Nanobody mutants against a Pandoraea DUF1488 protein

An arginine on a loop of the target, a DUF1488 domain-containing protein from Pandoraea, stands out in a site rich in acidic and hydrophobic side chains. Facing it is the CDR3 loop of the binder, a 122-residue nanobody. Nothing here is measured: structures and binding effects alike are computational predictions.

Target sequence: MQIEFPDHRPVFNYEDLTIEFAVVVNGRPIDCAVSAEALEDHFGAHSARADDLLHAFEHGRTDIEALTKQYLSMGLSGPVLLRSGHFRWVREAKRQEARR

Starting nanobody: EVQLVESGGGLVQAGGSLRLFCAASGFTFSNYEMAWLRQAPGKRREWVAMITVGGRIYYADSVKDRFTISRDNAKNTVSLQMNSLKPEDTAIYFCAARYDGPVPDGLRDRHWGQGTQVTVSS

Predicted complex (target, then binder):
């Protein structure tokens, strides 16, 4: 499975209160998004305003893309919406691993 | 079957107030993020207020400090109190629900009501 993250500008979705970003899986583009709650909870967004969310997305882009790749690698196909709970599970797993 | 039924819309004078209600059925309400969106003539539908499963509340800047969203998980309702209404608040208002599960889901997992018209006359 080949998963790539094109260097495209992320897009604020006014209907869903999400930041959309491009992902290419085996040469086929899919739409992915991250919620405003996740950006505020985990990536320092100051509010749900578009500029605050876009800034937080770019700050956390590497981590957001890494989690997206992890979920797609587990056989999830099609469009993916990442929410705050998905990042909490990753942080909990890292804390457990670090305590060993 | 998932149903969202809005009520409380109508015609009101500028400076007035309205309270919108949304009754939900057919799903485990407490596991859903609830939102109010609106669509004015000739404009895109956009979010107005949102209340998450974890209790975080969001307002669009244009309505902040005038609108209040609340939910009642025991009654499966969400409401929007709208104060100090302006003509630019005129729109069809929609209730929406989105499942907040532990795994990623599709971008089009939102359920919608039919909408209720709010008209604010100057």
């Amino acid at each position: 499975m080949q998963i790539e993250f094109p260097d495209h500008r992320p897009v604020f979705n006014y209907e869903d209160l999400t930041i959309e970003f491009a992902v290419v899986v085996n040469g086929r583009p899919i739409d992915c998004a991250v919620s405003a709650e996740a950006l505020e909870d985990h990536f320092g967004a100051h509010s749900a305003r578009a500029d605050d969310l876009l800034h937080a997305f770019e700050h956390g882009r590497t981590d957001i893309e890494a989690l997206t790749k992890q979920y797609l690698s587990m056989g999830l196909s099609g469009p993916v919406l990442l929410r705050s709970g998905h990042f909490r599970w990753v942080r909990e797993a890292k804390r457990q691993e670090a305590r060993r | 079957e998932v149903q969202l039924v809005e009520s409380g819309g109508g015609l009101v004078q500028a400076g007035g107030s309205l309270r919108l209600f949304c009754a939900a059925s057919g799903f485990t309400f407490s596991n859903y993020e609830m939102a109010w969106l609106r669509q004015a003539p000739g404009k895109r539908r956009e979010w107005v207020a949102m209340i998450t499963v974890g209790g975080r509340i969001y307002y669009a800047d244009s309505v902040k400090d005038r609108f209040t969203i609340s939910r009642d998980n025991a009654k499966n309702t969400v409401s929007l109190q709208m104060n100090s209404l302006k003509p630019e608040d005129t729109a069809i208002y929609f209730c929406a629900a989105r499942y907040d599960g532990p795994v990623p889901d599709g971008l089009r997992d939102r359920h919608w009501g039919q909408g209720t018209q709010v008209t604010v006359s100057s």

Numbering runs sequentially along each chain, not by an antibody scheme. Each mutant is made from and compared with the parent sequence, meaning the best design so far. At the start, CDR3 lies along target Pro79 to Arg83, CDR2 faces target Glu37, Glu40 and Asp41, and the framework covers target Tyr14, Glu15 and Leu17.

In this binder, changing Arg56 to Asn is predicted to boost binding greatly. The CDR2 arginine forms salt bridges with target Glu40 and Asp41, whereas asparagine hydrogen-bonds to Glu37 on a target helix. Further off, binder Gly101, Pro104 and Arg108 gain hydrogen bonds to target His86, Leu81 and Gly78, respectively. A compact amide may let the whole nanobody settle better. Asn56 is carried forward.

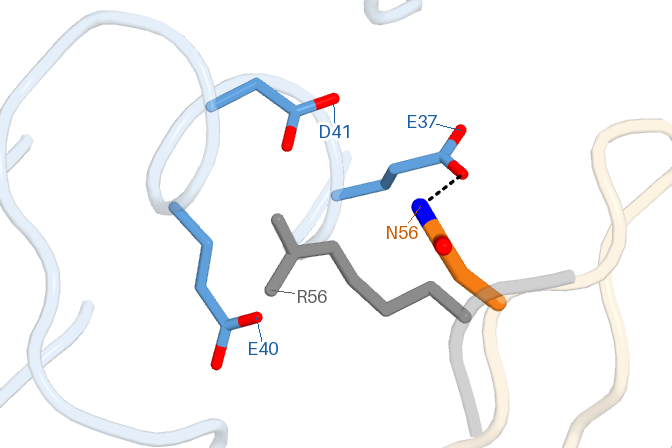
Arg56 to Asn, with the old side chain in gray, the new one in orange, and target Glu37, Glu40 and Asp41 in blue. Only one of the repeated predictions is pictured each time, with dashes for its possible hydrogen bonds; the description keeps to bonds found in a majority of the models.

The change is Leu107 to Phe; in predicted standing, the mutant roughly matches the parent sequence. In CDR3, leucine rests against target Pro79 and Leu81, while phenylalanine keeps only Pro79. Binder Arg108 loses its contacts with target Gly78 and Pro79, and binder Arg110 gains packing against target Asp16. The gains and losses may offset each other, and Leu107 stays.

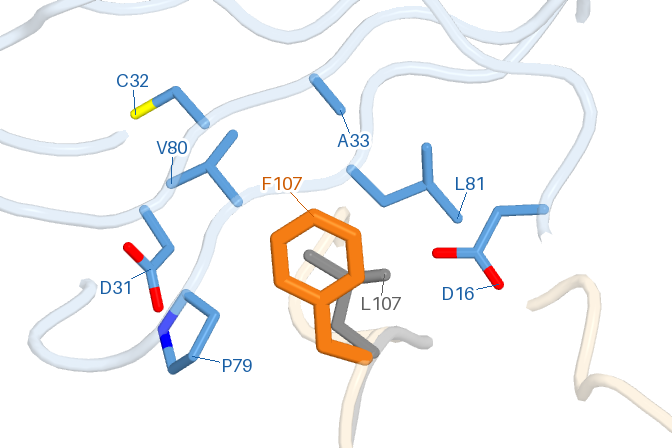
Leu107 to Phe, with target residues including Pro79, Val80 and Leu81.

The Arg110 to Gln mutant is computed to bind the target far less tightly than the parent sequence. This CDR3 arginine forms a salt bridge with target Asp16. The mutant cannot be placed reliably, so its contacts are unknown, but a shorter, neutral amide presumably cannot replace the charge pair.

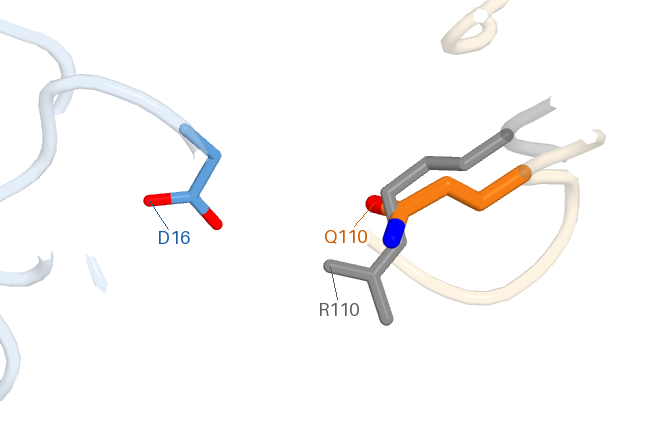
Arg110 to Gln, with target Asp16.

The Asn56 to His mutant is modelled as a much weaker binder than the parent sequence. Asparagine hydrogen-bonds to target Glu37, and with histidine no dependable binding geometry emerges. Histidine can also donate hydrogen bonds, so this result and the arginine comparison suggest that size and shape matter here.

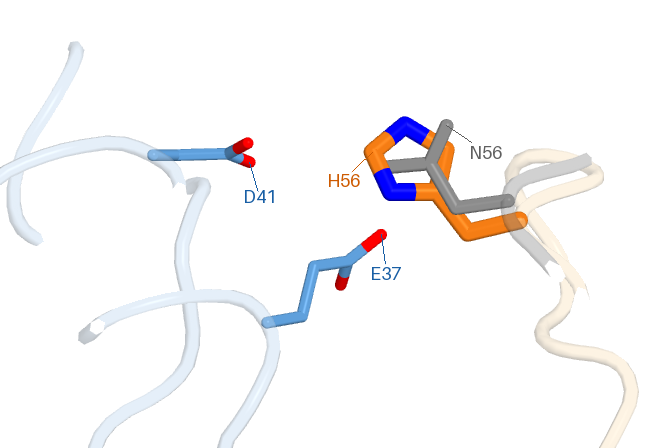
Asn56 to His, with target Glu37 and Asp41.

The Tyr58 to Asp mutant is expected to bind far less avidly than the parent sequence. The CDR2 tyrosine lies against target Leu17, Glu37, Glu40 and Ala48 and hydrogen-bonds to Glu40. The mutant's position on the target is uncertain. Aspartate removes the broad ring and would bring negative charge close to the glutamates, and either could explain the loss.

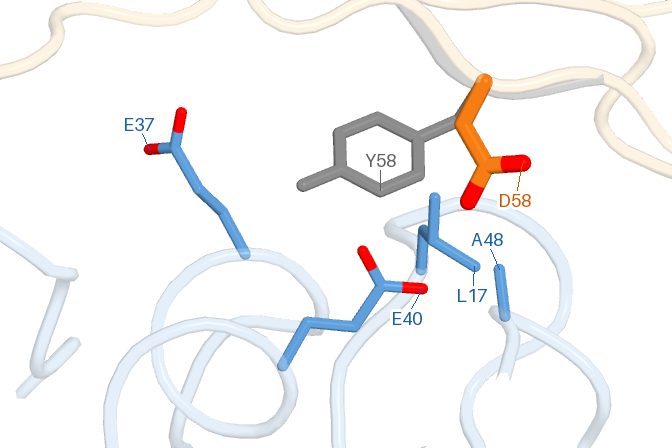
Tyr58 to Asp, laid onto the earlier design's pose, with target Leu17, Glu37, Glu40 and Ala48.

In this binder, Pro104 to Thr sharply reduces predicted binding. The CDR3 proline nestles among target Tyr71, Leu76, Val80, Leu82 and His86, and its backbone hydrogen-bonds to that of Leu81. Threonine only grazes target Pro79, and binder Arg108 lets go of target Gly78 and Pro79. The proline ring probably both fills this largely hydrophobic patch and holds the backbone in position.

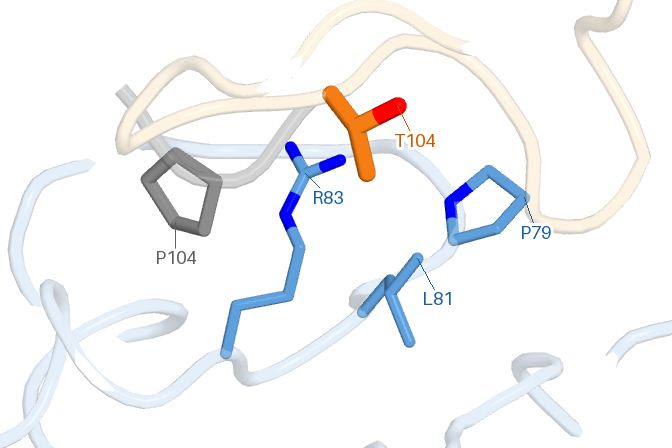
Pro104 to Thr, with the old binder laid onto the new pose beside target Pro79, Leu81 and Arg83.

The change is Gly101 to Leu; in predicted standing, the mutant falls far below the parent sequence. The backbone of this CDR3 glycine hydrogen-bonds to target Arg83 and His86. Leucine loses those bonds and hardly meets Arg83, and a new salt bridge from binder Glu33 to that arginine does not compensate. A bulky side chain may keep the loop from lying close.

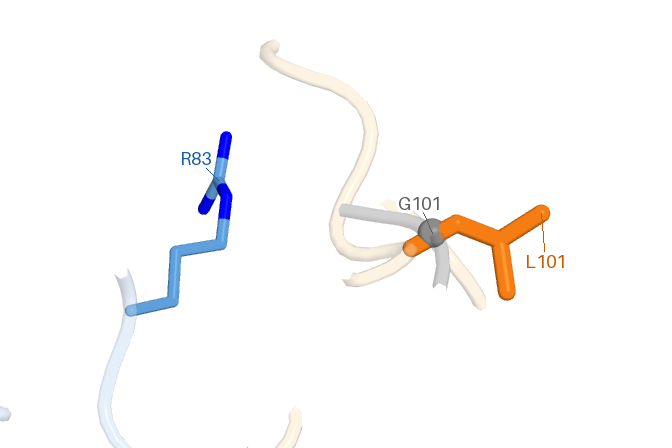
Gly101 to Leu, with target Arg83.

The Pro102 to His mutant is computed to bind much less tightly than the parent sequence. Proline, also in CDR3, makes a backbone hydrogen bond to target His86. Histidine instead packs against and hydrogen-bonds to target Tyr71, and the nanobody shifts. Binder Pro104 loses Tyr71, and binder Gly101 loses its bonds to target Arg83 and His86. Although salt bridges form elsewhere, the new contact seems to cost the loop its fit.

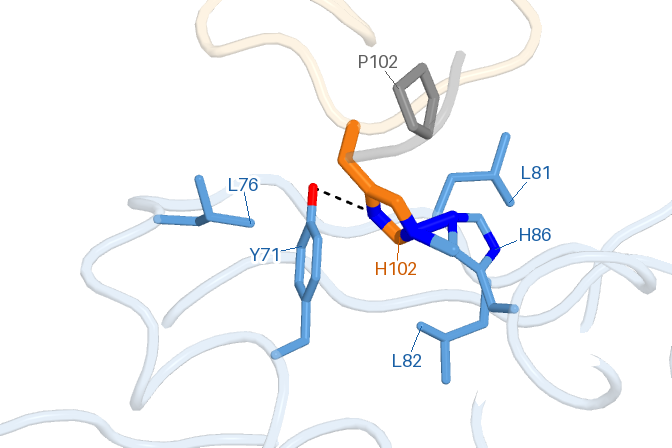
Pro102 to His, with the old binder laid onto the new pose beside target Tyr71, Leu76, Leu81, Leu82 and His86.

The Val103 to His mutant is modelled as a weaker binder than the parent sequence. Valine's backbone hydrogen bond to target Arg83 gives way to a glancing contact with target His86. Nearby in CDR3, Gly101 loses its bond to His86 and Pro104 loses target Leu82, suggesting that the larger side chain unsettles its neighbours.

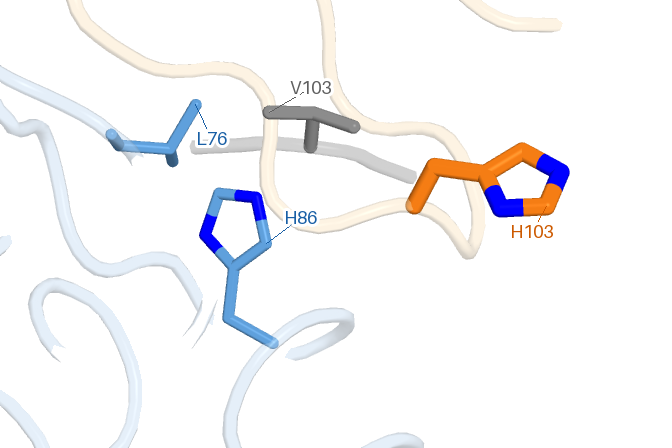
Val103 to His, with target Leu76 and His86.

The Arg108 to Ile mutant is expected to bind less avidly than the parent sequence. This CDR3 arginine hydrogen-bonds to the backbone of target Gly78 and leans on Pro79. Isoleucine makes no lasting contact, probably because it lacks the reach and the side-chain donors. Binder Gly101 again loses its bond to target His86.

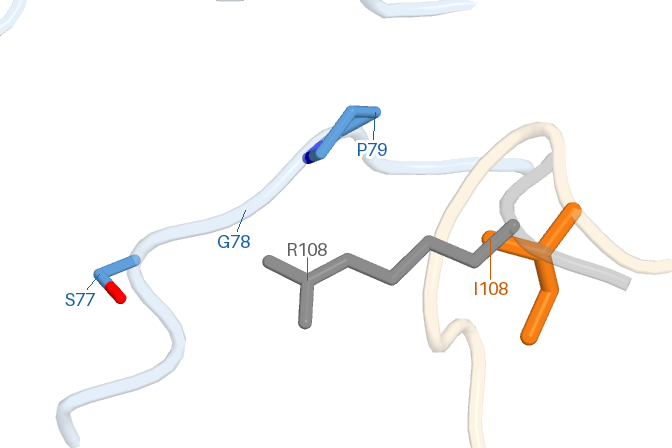
Arg108 to Ile, with target Ser77, Gly78 and Pro79.

In this binder, Gly101 to Ser boosts predicted binding. Serine keeps glycine's backbone hydrogen bond to target His86 but not the one to Arg83. New hydrogen bonds link the backbones of binder Val103 and Asp105 to target His86 and Arg83, respectively, and binder Arg110 to the backbone of target Glu15. Some contacts go, including binder Pro104 with target Val80 and binder Arg108 with target Gly78. Serine may restrain the flexible loop without leucine's bulk. Ser101 joins Asn56 in the parent sequence.

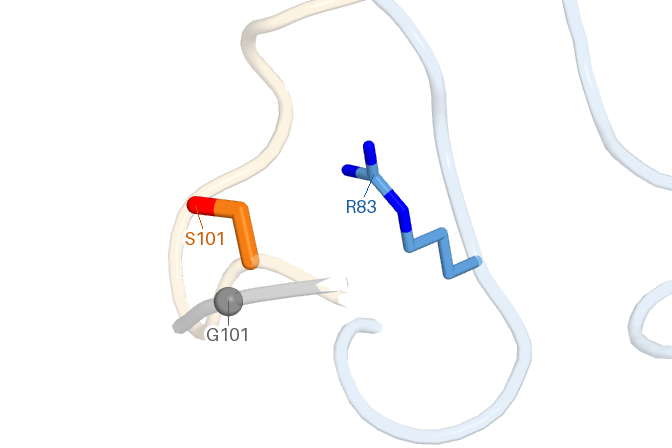
Gly101 to Ser, with target Arg83.

The change is Pro104 to Gln; the mutant is predicted to underperform the parent sequence by a wide margin. Proline's contacts with target Tyr71, Leu76, Leu81, Leu82 and His86 dwindle to a light touch on Pro79. Binder Val103 picks up Tyr71, but binder Ser101 loses its bond to His86 and binder Thr52 parts from target Glu37. A flexible, polar chain appears ill suited to this patch.

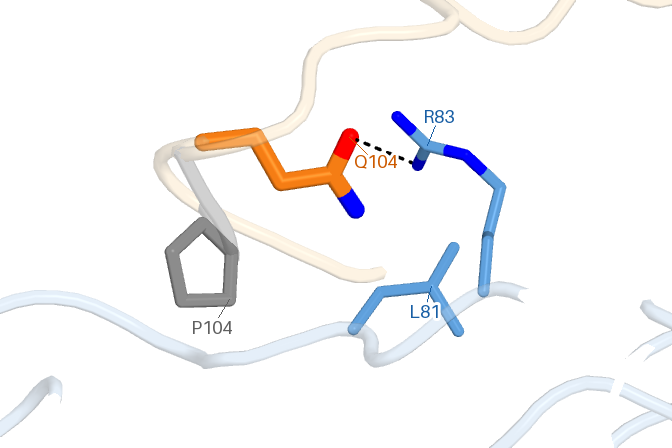
Pro104 to Gln, with the old binder laid onto the new pose beside target Leu81 and Arg83.

The Tyr58 to Arg mutant is computed to bind far less tightly than the parent sequence. Arginine still lies against target Glu37 and Glu40 and forms salt bridges with Glu40 and Asp41, but gives up Leu17 and Ala48. Binder Tyr99 and Asp105 also lose their bonds to target Arg83. Since both aspartate and arginine fare poorly, the aromatic ring's fit seems to matter more than charge.

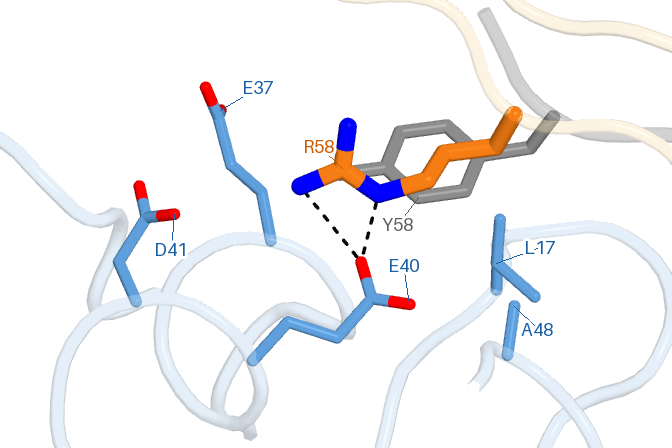
Tyr58 to Arg, with target Leu17, Glu37, Glu40, Asp41 and Ala48.

The Arg110 to Asn mutant is modelled as a far weaker binder than the parent sequence. Arginine now holds both target Asp16 and the backbone of Glu15, while asparagine yields no trustworthy model of the complex. As with glutamine, the likely cause is lost charge and reach.

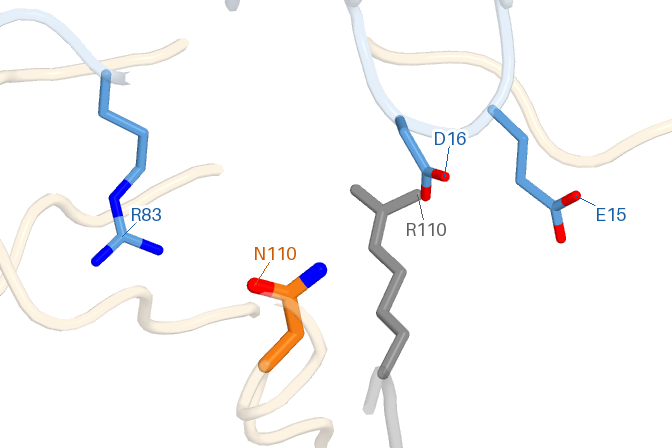
Arg110 to Asn, with target Glu15, Asp16 and Arg83.

The Asp100 to Leu mutant is expected to bind much less avidly than the parent sequence. The CDR3 aspartate forms a salt bridge with target Arg83, whereas leucine merely rests against it. Binder Val103 and Asp105 also lose their backbone bonds to Arg83, so the acid may position that arginine for the rest of the loop.

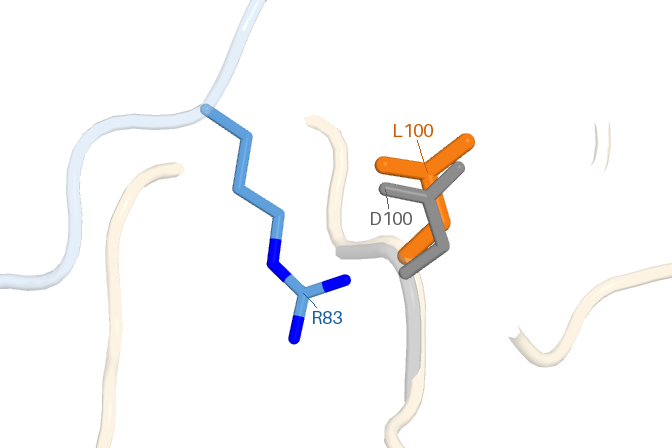
Asp100 to Leu, with target Arg83.

In this binder, Pro104 to Trp is predicted to reduce binding severely. Proline fits against target Tyr71, Leu76, Leu82 and His86 and bonds to the Leu81 backbone, but the mutant finds no well-defined placement. Hydrophobicity alone seems insufficient, and the indole may be too large.

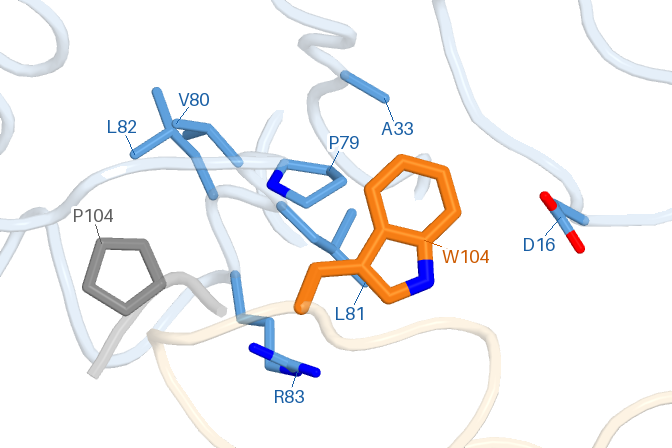
Pro104 to Trp, laid onto the earlier design's pose, with target residues including Pro79, Val80, Leu81, Leu82 and Arg83.

The change is Thr52 to Arg; in predicted standing, the mutant trails the parent sequence by far. The CDR2 threonine touches and hydrogen-bonds to target Glu37. Arginine stays in contact and forms a salt bridge there, while binder Val103 loses its bond to target Arg83. These contacts do not explain so large a drop.

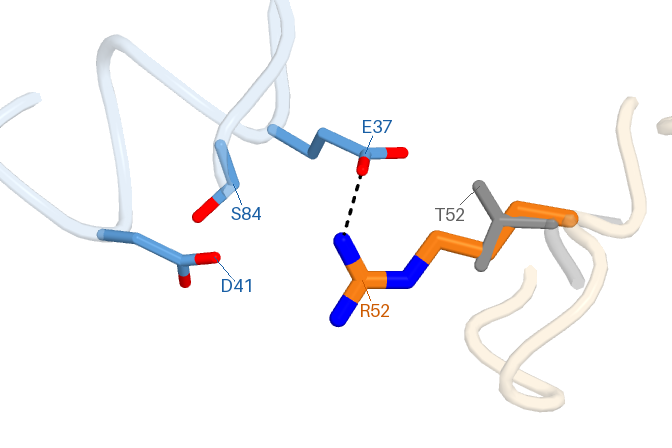
Thr52 to Arg, with target Glu37, Asp41 and Ser84.

The Arg98 to Lys mutant is computed to bind far less tightly than the parent sequence. Lysine keeps this CDR3 position's salt bridge to target Asp16 and avoids arginine's close approach to the like charge of target Arg83, but it loses the packing against target Leu81. Binder Val103 also loses its bonds to target Arg83 and His86. Arginine's longer, flat-ended side chain may support the loop in a way that charge alone cannot.

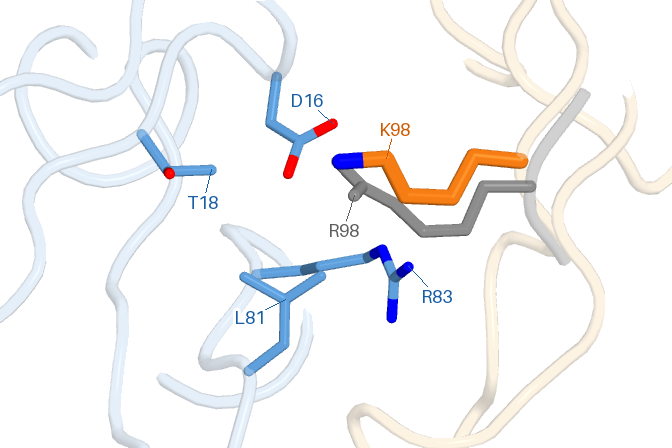
Arg98 to Lys, with target Asp16, Thr18, Leu81 and Arg83.

The Pro104 to Val mutant is modelled as a much weaker binder than the parent sequence. Valine only brushes target Leu76, Gly78 and Pro79, without proline's close packing or its backbone bond to Leu81. Binder Ser101 and Val103 lose bonds to target His86 and Arg83, respectively. Valine is nonpolar and near proline in size, so the ring's shape and backbone constraint are probably what every replacement lacks.

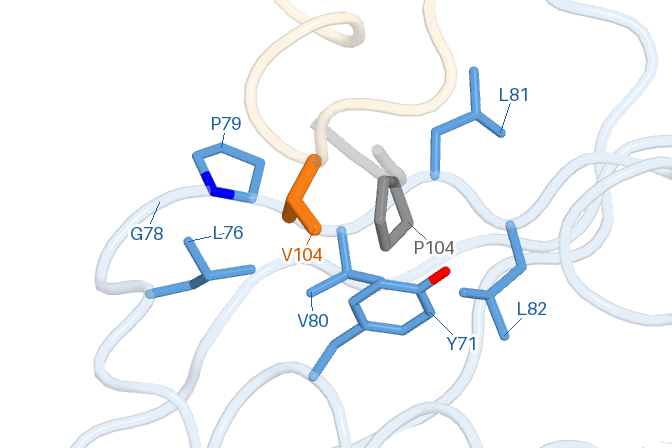
Pro104 to Val, with target residues including Tyr71, Leu76, Gly78, Pro79 and Leu81.

The best design overall carries Arg56 to Asn and Gly101 to Ser. It is predicted to bind far better than the starting nanobody, and its interface is modelled with confidence.

Final nanobody: EVQLVESGGGLVQAGGSLRLFCAASGFTFSNYEMAWLRQAPGKRREWVAMITVGGNIYYADSVKDRFTISRDNAKNTVSLQMNSLKPEDTAIYFCAARYDSPVPDGLRDRHWGQGTQVTVSS

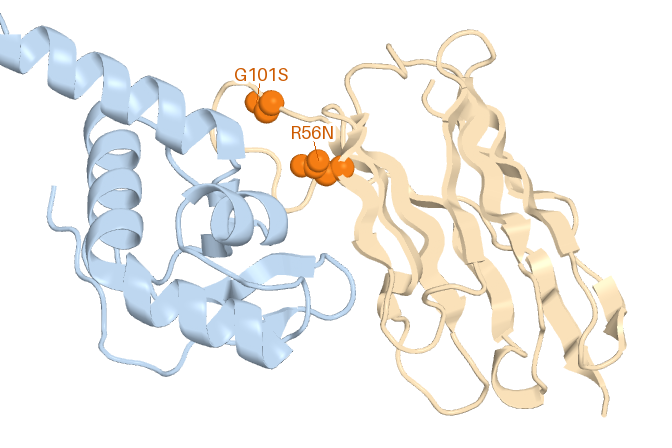
The whole final complex, with the target in pale blue, the binder in pale orange, and the changed side chains, Asn56 and Ser101, as orange spheres.

The predictions favor a CDR3 that offers its backbone to target Leu81, Arg83 and His86. On the binder, that means an acidic Asp100 facing Arg83, a small residue at 101, preferably serine, and proline at 104 in the hydrophobic patch, with Pro102 and Val103 kept between them. They also favor binder arginines at 98 and 110 beside target Asp16, and at 108, which in the final model rests on target Pro79 and pairs with Asp31. Binder position 107 accepts leucine or phenylalanine.

Against the target's acidic helix, the predictions favor compact, neutral hydrogen-bonding side chains in CDR2, Thr52 and Asn56, alongside the aromatic Tyr58. Framework contacts, such as binder Trp47 with target Tyr14 and binder Asp61 with target Arg49, are present in the final model but untested by any change. The changes to avoid are adding bulk at binder positions 101 to 104, replacing the prolines there, shortening the CDR3 arginines, neutralizing Asp100, and placing arginine in CDR2 simply because the opposing surface is acidic.